Nanobody variants against a bacterial acyl carrier protein

The target is a bacterial acyl carrier protein: MKEIILSILLSIRPEAEFKQSVNFLEDGYLDSFDIIILVSELEKEFNILIPGEQVSPENFMNISTIVSLLDSLINK

The starting nanobody, numbered sequentially along its chain, is: QVQLVESGGGLVQAGDSLRLSCAASGRTDGIYASAWFRQAPGKEREFVAAIRVSYRPTYYADSVRGRFTISKDNAKNTVNLRMNSLKSEDTAIYYCAAFSRPEGLSRYSRRFELYWGQGTQVTVSS

The two are predicted to dock like this:
Amino acid sequence: MKEIILSILLSIRPEAEFKQSVNFLEDGYLDSFDIIILVSELEKEFNILIPGEQVSPENFMNISTIVSLLDSLINK
Amino acid sequence: QVQLVESGGGLVQAGDSLRLSCAASGRTDGIYASAWFRQAPGKEREFVAAIRVSYRPTYYADSVRGRFTISKDNAKNTVNLRMNSLKSEDTAIYYCAAFSRPEGLSRYSRRFELYWGQGTQVTVSS
């Protein structure tokens, strides 16, 4: 799961060091528009719908929080 | 701190066009990006289209690409969604969303708060 997420992140921002980051927003690697792209690409890859209400900094700030969100949606 | 009000919904026939507008008020100078989401009965609120304030790049869900156009009017402080070639599958409540920087943070912070309007109903009959 984490390697797929990293591949998507690098497709959006190939210059960013996502693996080492604990907060993409504070490190300046993603903005809110990039997160919208990320949501759409994750939905396609994992064949899920991410509710718009869950599009928050806390859910998308690092790979670990993205994994937690995806696990909750897949195991529904 | 940001209030969003959608308008322009209604009942239309398949193949028709419709234009939604989203008026923003309150502390709007922190908005980085705006988007439209929609929620069909019994489904979750799903992404439709987005626009970034800087340089105005746009992004669309695959189901609407080529049919819908998002745009921003800075003078009126509105975000618009032009919907062409409407299908029955487009029937939903359409919500405007704004991604805004929290008050008191540096203008360089990429942290955001998400604001929603109350929605406007679009119904497409066949």

All structures here are computed, and every verdict on binding derives from them rather than from measurement.

With I51V and R111K in place, the target is predicted to be engaged far worse than by the starting nanobody, which remains the working design. Binder I51, in CDR2, only grazes target F33, while R111, in CDR3, forms a salt bridge with target E58. The variant has no reliable pose, and the old contacts do not explain why two conservative swaps cost so much.

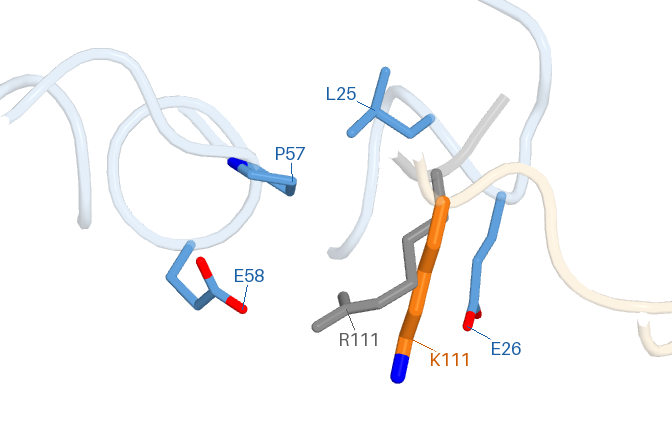
R111K beside target L25, E26, P57 and E58, with the old side chain gray, the new one orange and target residues blue. Throughout, dashed lines are the polar contacts of just the one model drawn; only those that persist from model to model count as bonds in the text.

Should the binder carry F112L and L114H, its affinity is expected to fall sharply. In CDR3, F112 nestles among target L25, S32, I35, S56 and P57, whereas L114 merely brushes target G52 and V55. No convincing complex forms after the swaps. Leucine may underfill the space the ring occupies, although the histidine could share the blame.

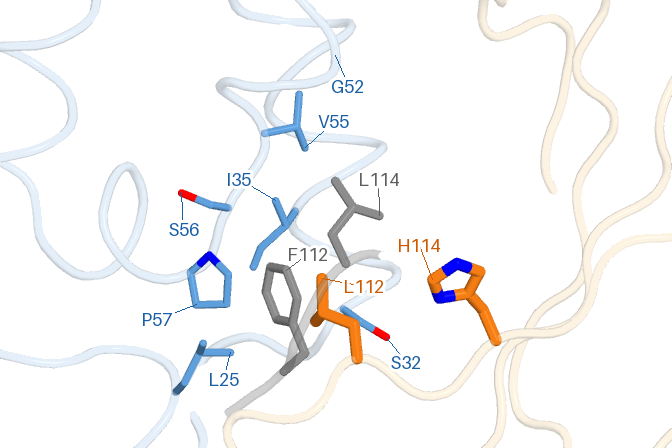
F112L and L114H among target L25, I35, G52, V55 and P57.

Versus the working design, R111I is predicted to bind far worse. Isoleucine cannot keep the salt bridge to target E58, and the binder's placement becomes uncertain. In this background, either losing that charge pair or setting a branched, nonpolar side chain near the acid could be responsible.

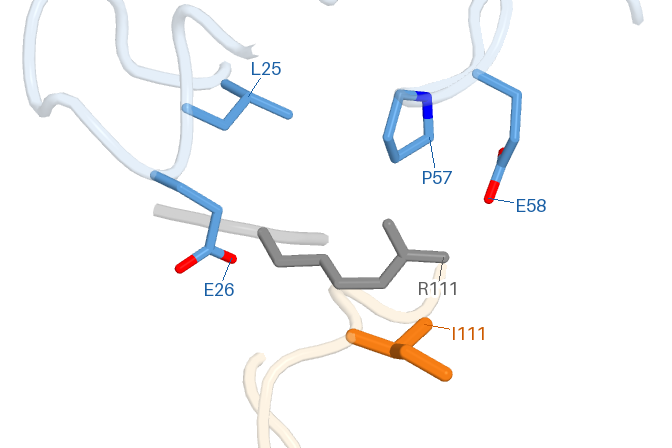
R111I laid onto the earlier pose, near target E26 and E58.

The modeled complex suggests that Y59E with R110I greatly loosens binding. Binder Y59, in CDR2, lies against target F33, I37 and S40 and hydrogen-bonds to S40 and E41. Binder R110, in CDR3, rests on target L25, G28 and D31. The new contacts cannot be trusted, but glutamate would plausibly repel target E41, and isoleucine lacks arginine's reach.

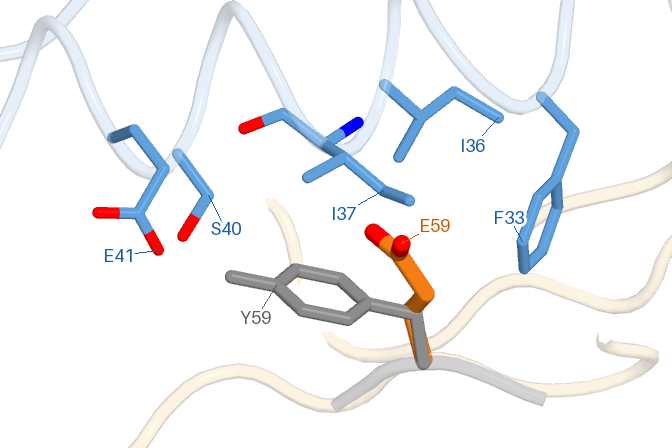
Y59E laid onto the earlier pose, facing target F33, I37, S40 and E41.

S109Y with R110V probably makes a much worse binder, according to the prediction. Binder S109, in CDR3, hardly meets target E26, so the more substantial contacts at stake are those of R110 with target L25, G28 and D31. With no dependable pose, crowding by tyrosine cannot be separated from loss of the long, basic side chain.

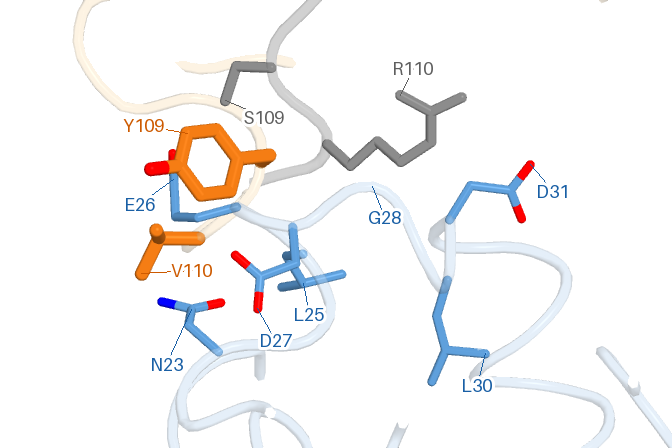
S109Y and R110V overlaid on the earlier pose, along target L25, E26, G28 and D31.

A33F with Y59F is flagged for a large predicted loss of affinity. Binder A33, in CDR1, lightly touches target S32 and F33, where a ring may be too bulky. Phenylalanine at binder position 59 lacks the hydroxyl for hydrogen bonding to target S40 and E41. Either could explain why no clear binding mode emerges.

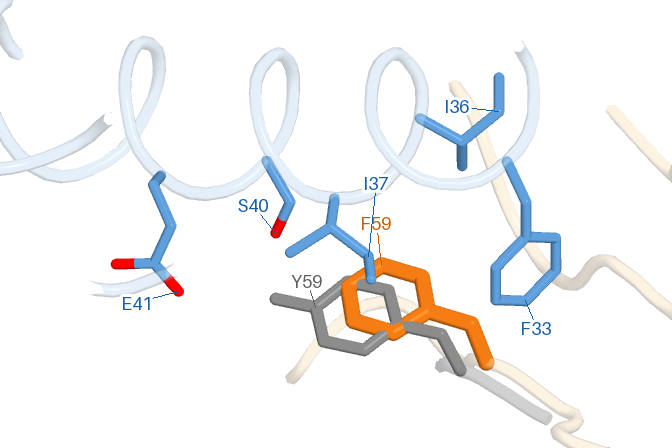
Y59F beside target F33, I37, S40 and E41.

With Y59D and F99V in place, modeled engagement is far poorer than in the working design. Binder F99, in CDR3, covers target S32, I36 and V55, so the pair removes two rings from largely hydrophobic surfaces and would bring an acid near target E41. Both swaps may hurt, but the pose is too uncertain to tell.

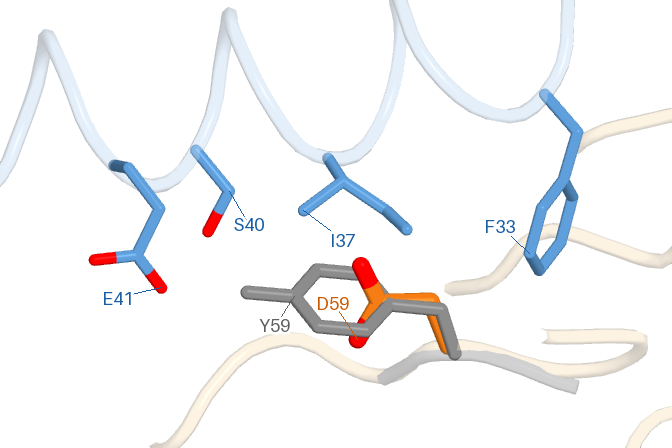
Y59D laid onto the earlier pose, near target F33, I37, S40 and E41.

Should the binder carry R110W and R111M, its predicted affinity drops steeply. These arginines lie against target D31 and pair with target E58, respectively, and their replacements yield no credible complex. Two hydrophobic side chains probably suit this acidic area poorly, though their separate effects are unknown.

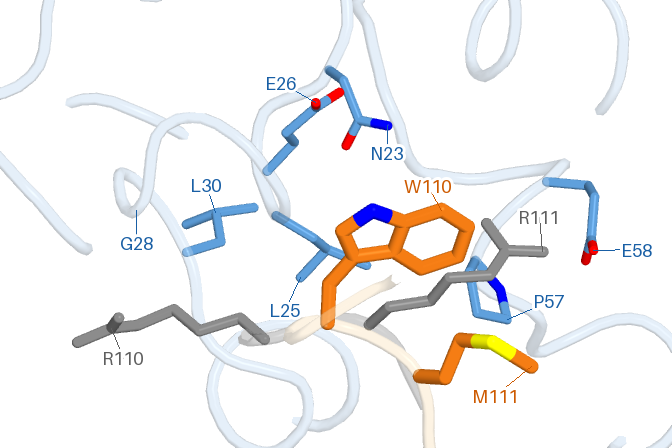
R110W and R111M near target L25, E26, G28 and E58.

Against the working design, R52N with R110E is computed to bind much worse. Binder R52, in CDR2, leans on target F33 and forms salt bridges with D31 and D34, despite the like charge of target R13 nearby. The variant cannot be placed reliably. Removing one positive charge and reversing another around target D31 is a likely cause.

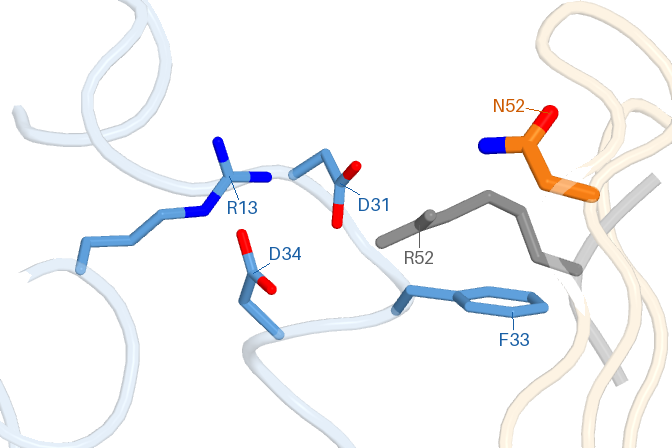
R52N beside target R13, D31, F33 and D34.

Modeling suggests that Y59F with F112R loosens binding severely. The hydroxyl facing target S40 and E41 is again absent, and a charged side chain replaces the ring seated among target L25, I35 and P57. Burying arginine there should be costly, but no trustworthy pose results, and neither swap is isolated.

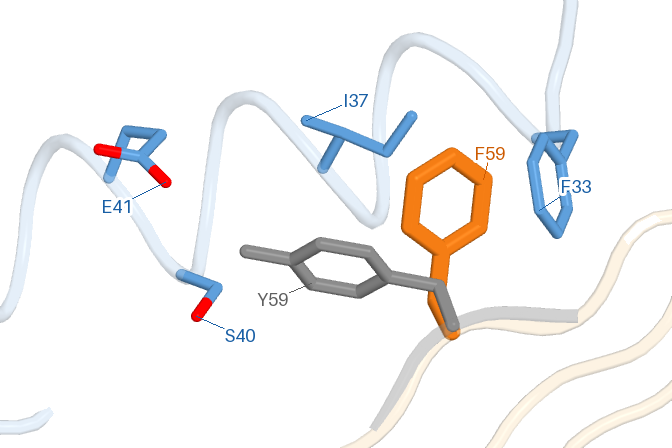
Y59F overlaid on the earlier pose, with target F33, I37, S40 and E41.

Y32L with E113Q registers a predicted gain in affinity and becomes the working design. In CDR1, Y32 rests on target S32, which leucine only skims. Binder position 113, in CDR3, has no lasting target contact before or after, and binder R110 now sits near the like-charged target R13. These contacts do not explain the gain. Shedding a negative charge may help against an acidic target, but neither swap can be credited alone.

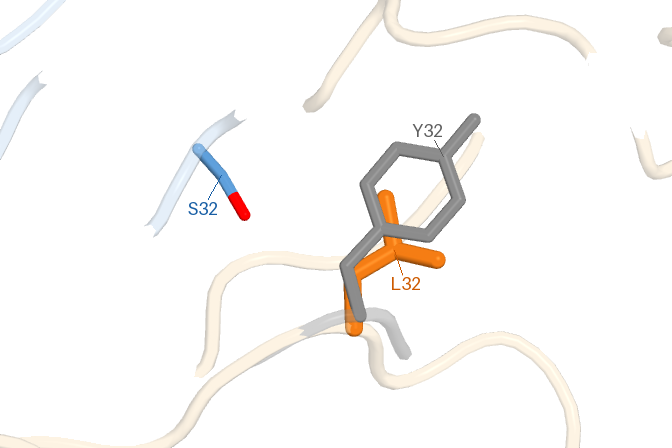
Y32L next to target S32.

With F99L in place, the target is predicted to be held far less well than by the new working design. Leucine keeps target S32 and I36 but exchanges V55 for I35, and the binder shifts. Binder L32 and A33 settle on target S32, and binder A35 on target I36, while framework F37 leaves target G52 and framework E44 leaves target L49 and P51. The ring seems to maintain an orientation that lets the framework participate.

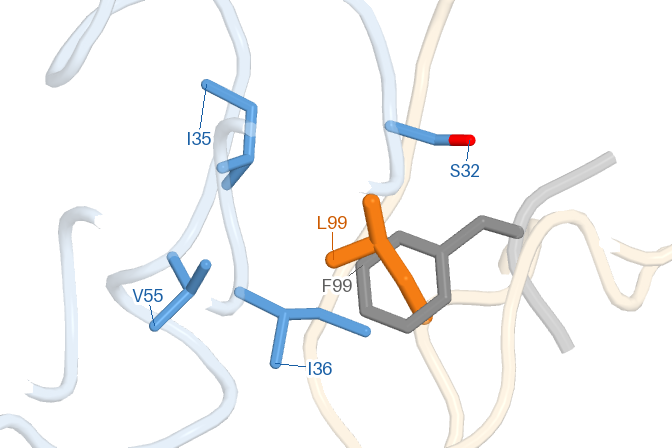
F99L among target S32, I35, I36 and V55.

Should the binder carry P57D, its affinity is expected to rise, and this swap is carried forward. The CDR2 position lies against target F33 as either proline or aspartate, and binder A33 now packs there too. The acid gains no salt bridge, so the benefit may come from replacing a rigid proline and letting the loops settle around the target's ring.

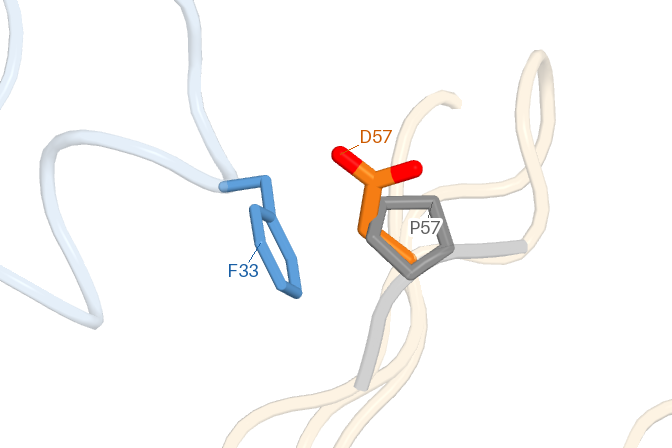
Binder P57D beside target F33.

Versus the working design, A33V with R111N is predicted to bind better, and both swaps are kept. Binder A33 meets only target F33, whereas valine also reaches S32 and I36. Binder R111 by now lacks its salt bridge and just grazes target L25; asparagine grazes target L25 and P57. Framework F47 loses contact with target S40. Valine plausibly fills a small gap while the arginine has become dispensable, though their contributions are not separated.

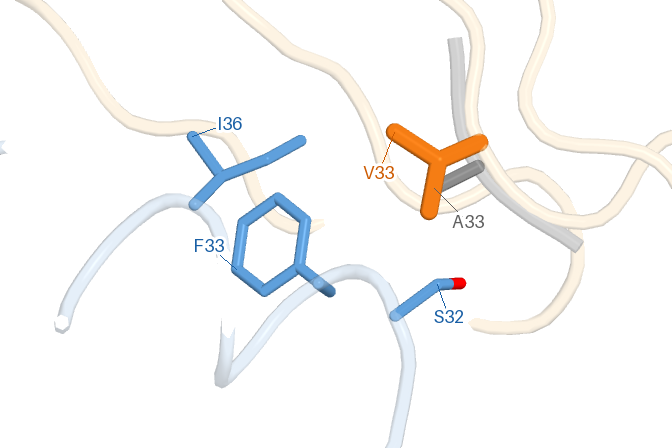
Binder A33V against target S32, F33 and I36.

The modeled complex suggests that F99L with S109L greatly weakens binding. Binder L99 touches target S32 and I35 but gives up the ring's contacts with I36 and V55, and binder position 109 has no steady partner in either form. The pose shifts: framework F37 moves from target G52 to I36 and S40, and framework E44 from target L49 and P51 to K44. The resemblance to F99L alone implicates that swap.

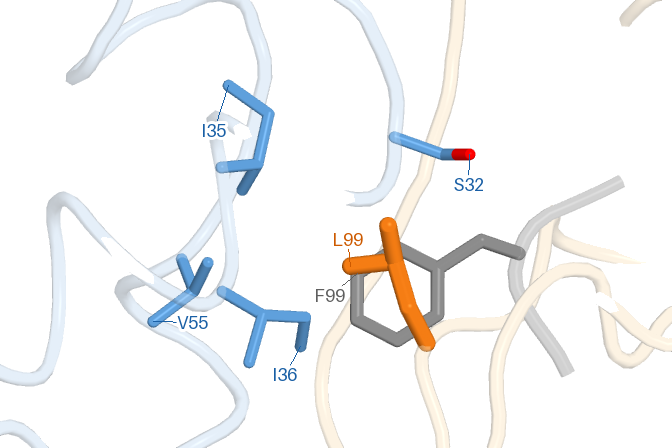
F99L with target S32, I35, I36 and V55.

R52M with P102T is, by prediction, probably a far worse binder. In the working design, R52 pairs with target D31 and leans on F33, while binder P102, in CDR3, makes no persistent contact. The variant finds no dependable pose. The lost charge is the obvious suspect, although threonine could also reshape the loop.

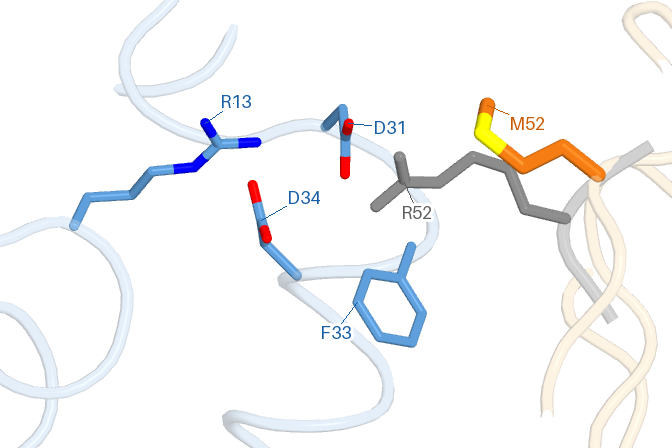
R52M near target R13, D31, F33 and D34.

R52M with S109L is flagged for a large computed loss of affinity. Binder S109 has no steady contact to lose, but methionine cannot replace the salt bridge to target D31, and the placement is again unresolved. The same result with different companion swaps points toward R52M without proving it responsible.

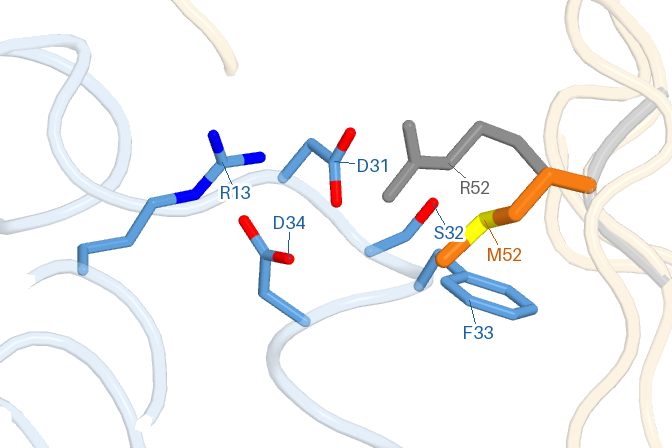
R52M laid onto the earlier pose, by target R13, D31, F33 and D34.

With R52F in place, predicted engagement is far worse than in the working design. A ring could in principle pack against target F33 and avoid repulsion from target R13, yet no convincing complex appears. This single swap suggests that the arginine's pairing with target D31 outweighs both advantages.

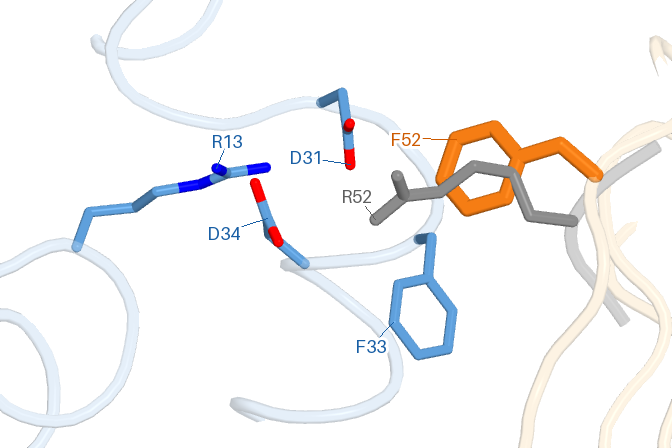
R52F among target R13, D31, F33 and D34.

The best design overall carries Y32L, A33V, P57D, R111N and E113Q, has a confidently modeled interface, and is predicted to bind far better than the start: QVQLVESGGGLVQAGDSLRLSCAASGRTDGILVSAWFRQAPGKEREFVAAIRVSYRDTYYADSVRGRFTISKDNAKNTVNLRMNSLKSEDTAIYYCAAFSRPEGLSRYSRNFQLYWGQGTQVTVSS

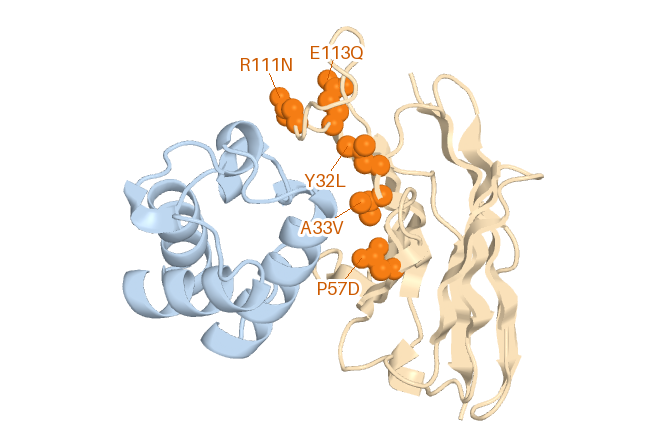
The final complex, with the target pale blue, the binder pale orange and the side chains that differ from the start as orange spheres.

The predictions favor a binder that covers the target's hydrophobic surface around F33, I35 and I36 with aromatic side chains and meets the neighboring acids with positive charge. The clearest preferences are for phenylalanine at binder position 99, over target I36 and V55, and arginine at binder position 52, paired with target D31. Paired swaps argue less directly for keeping binder Y59, with its hydrogen bonds to target S40 and E41; binder F112, among target L25, I35 and P57; and binder R110, which in the best design hydrogen-bonds to the backbone of target G28 and L30. The framework extends the interface, with F37, E44, R45, E46 and W116 along target L49 to E53, F47 on target I36 and D62 paired with target K44, although no variant tests these positions.

Predicted gains come from modest changes around these anchors: aspartate at binder position 57, valine at 33 together with asparagine at 111, and leucine at 32 together with glutamine at 113. The predictions disfavor shrinking the central rings, removing the charge at binder position 52, placing isoleucine at 111, and combinations that put an acid at 59 or 110, opposite the target's own acids.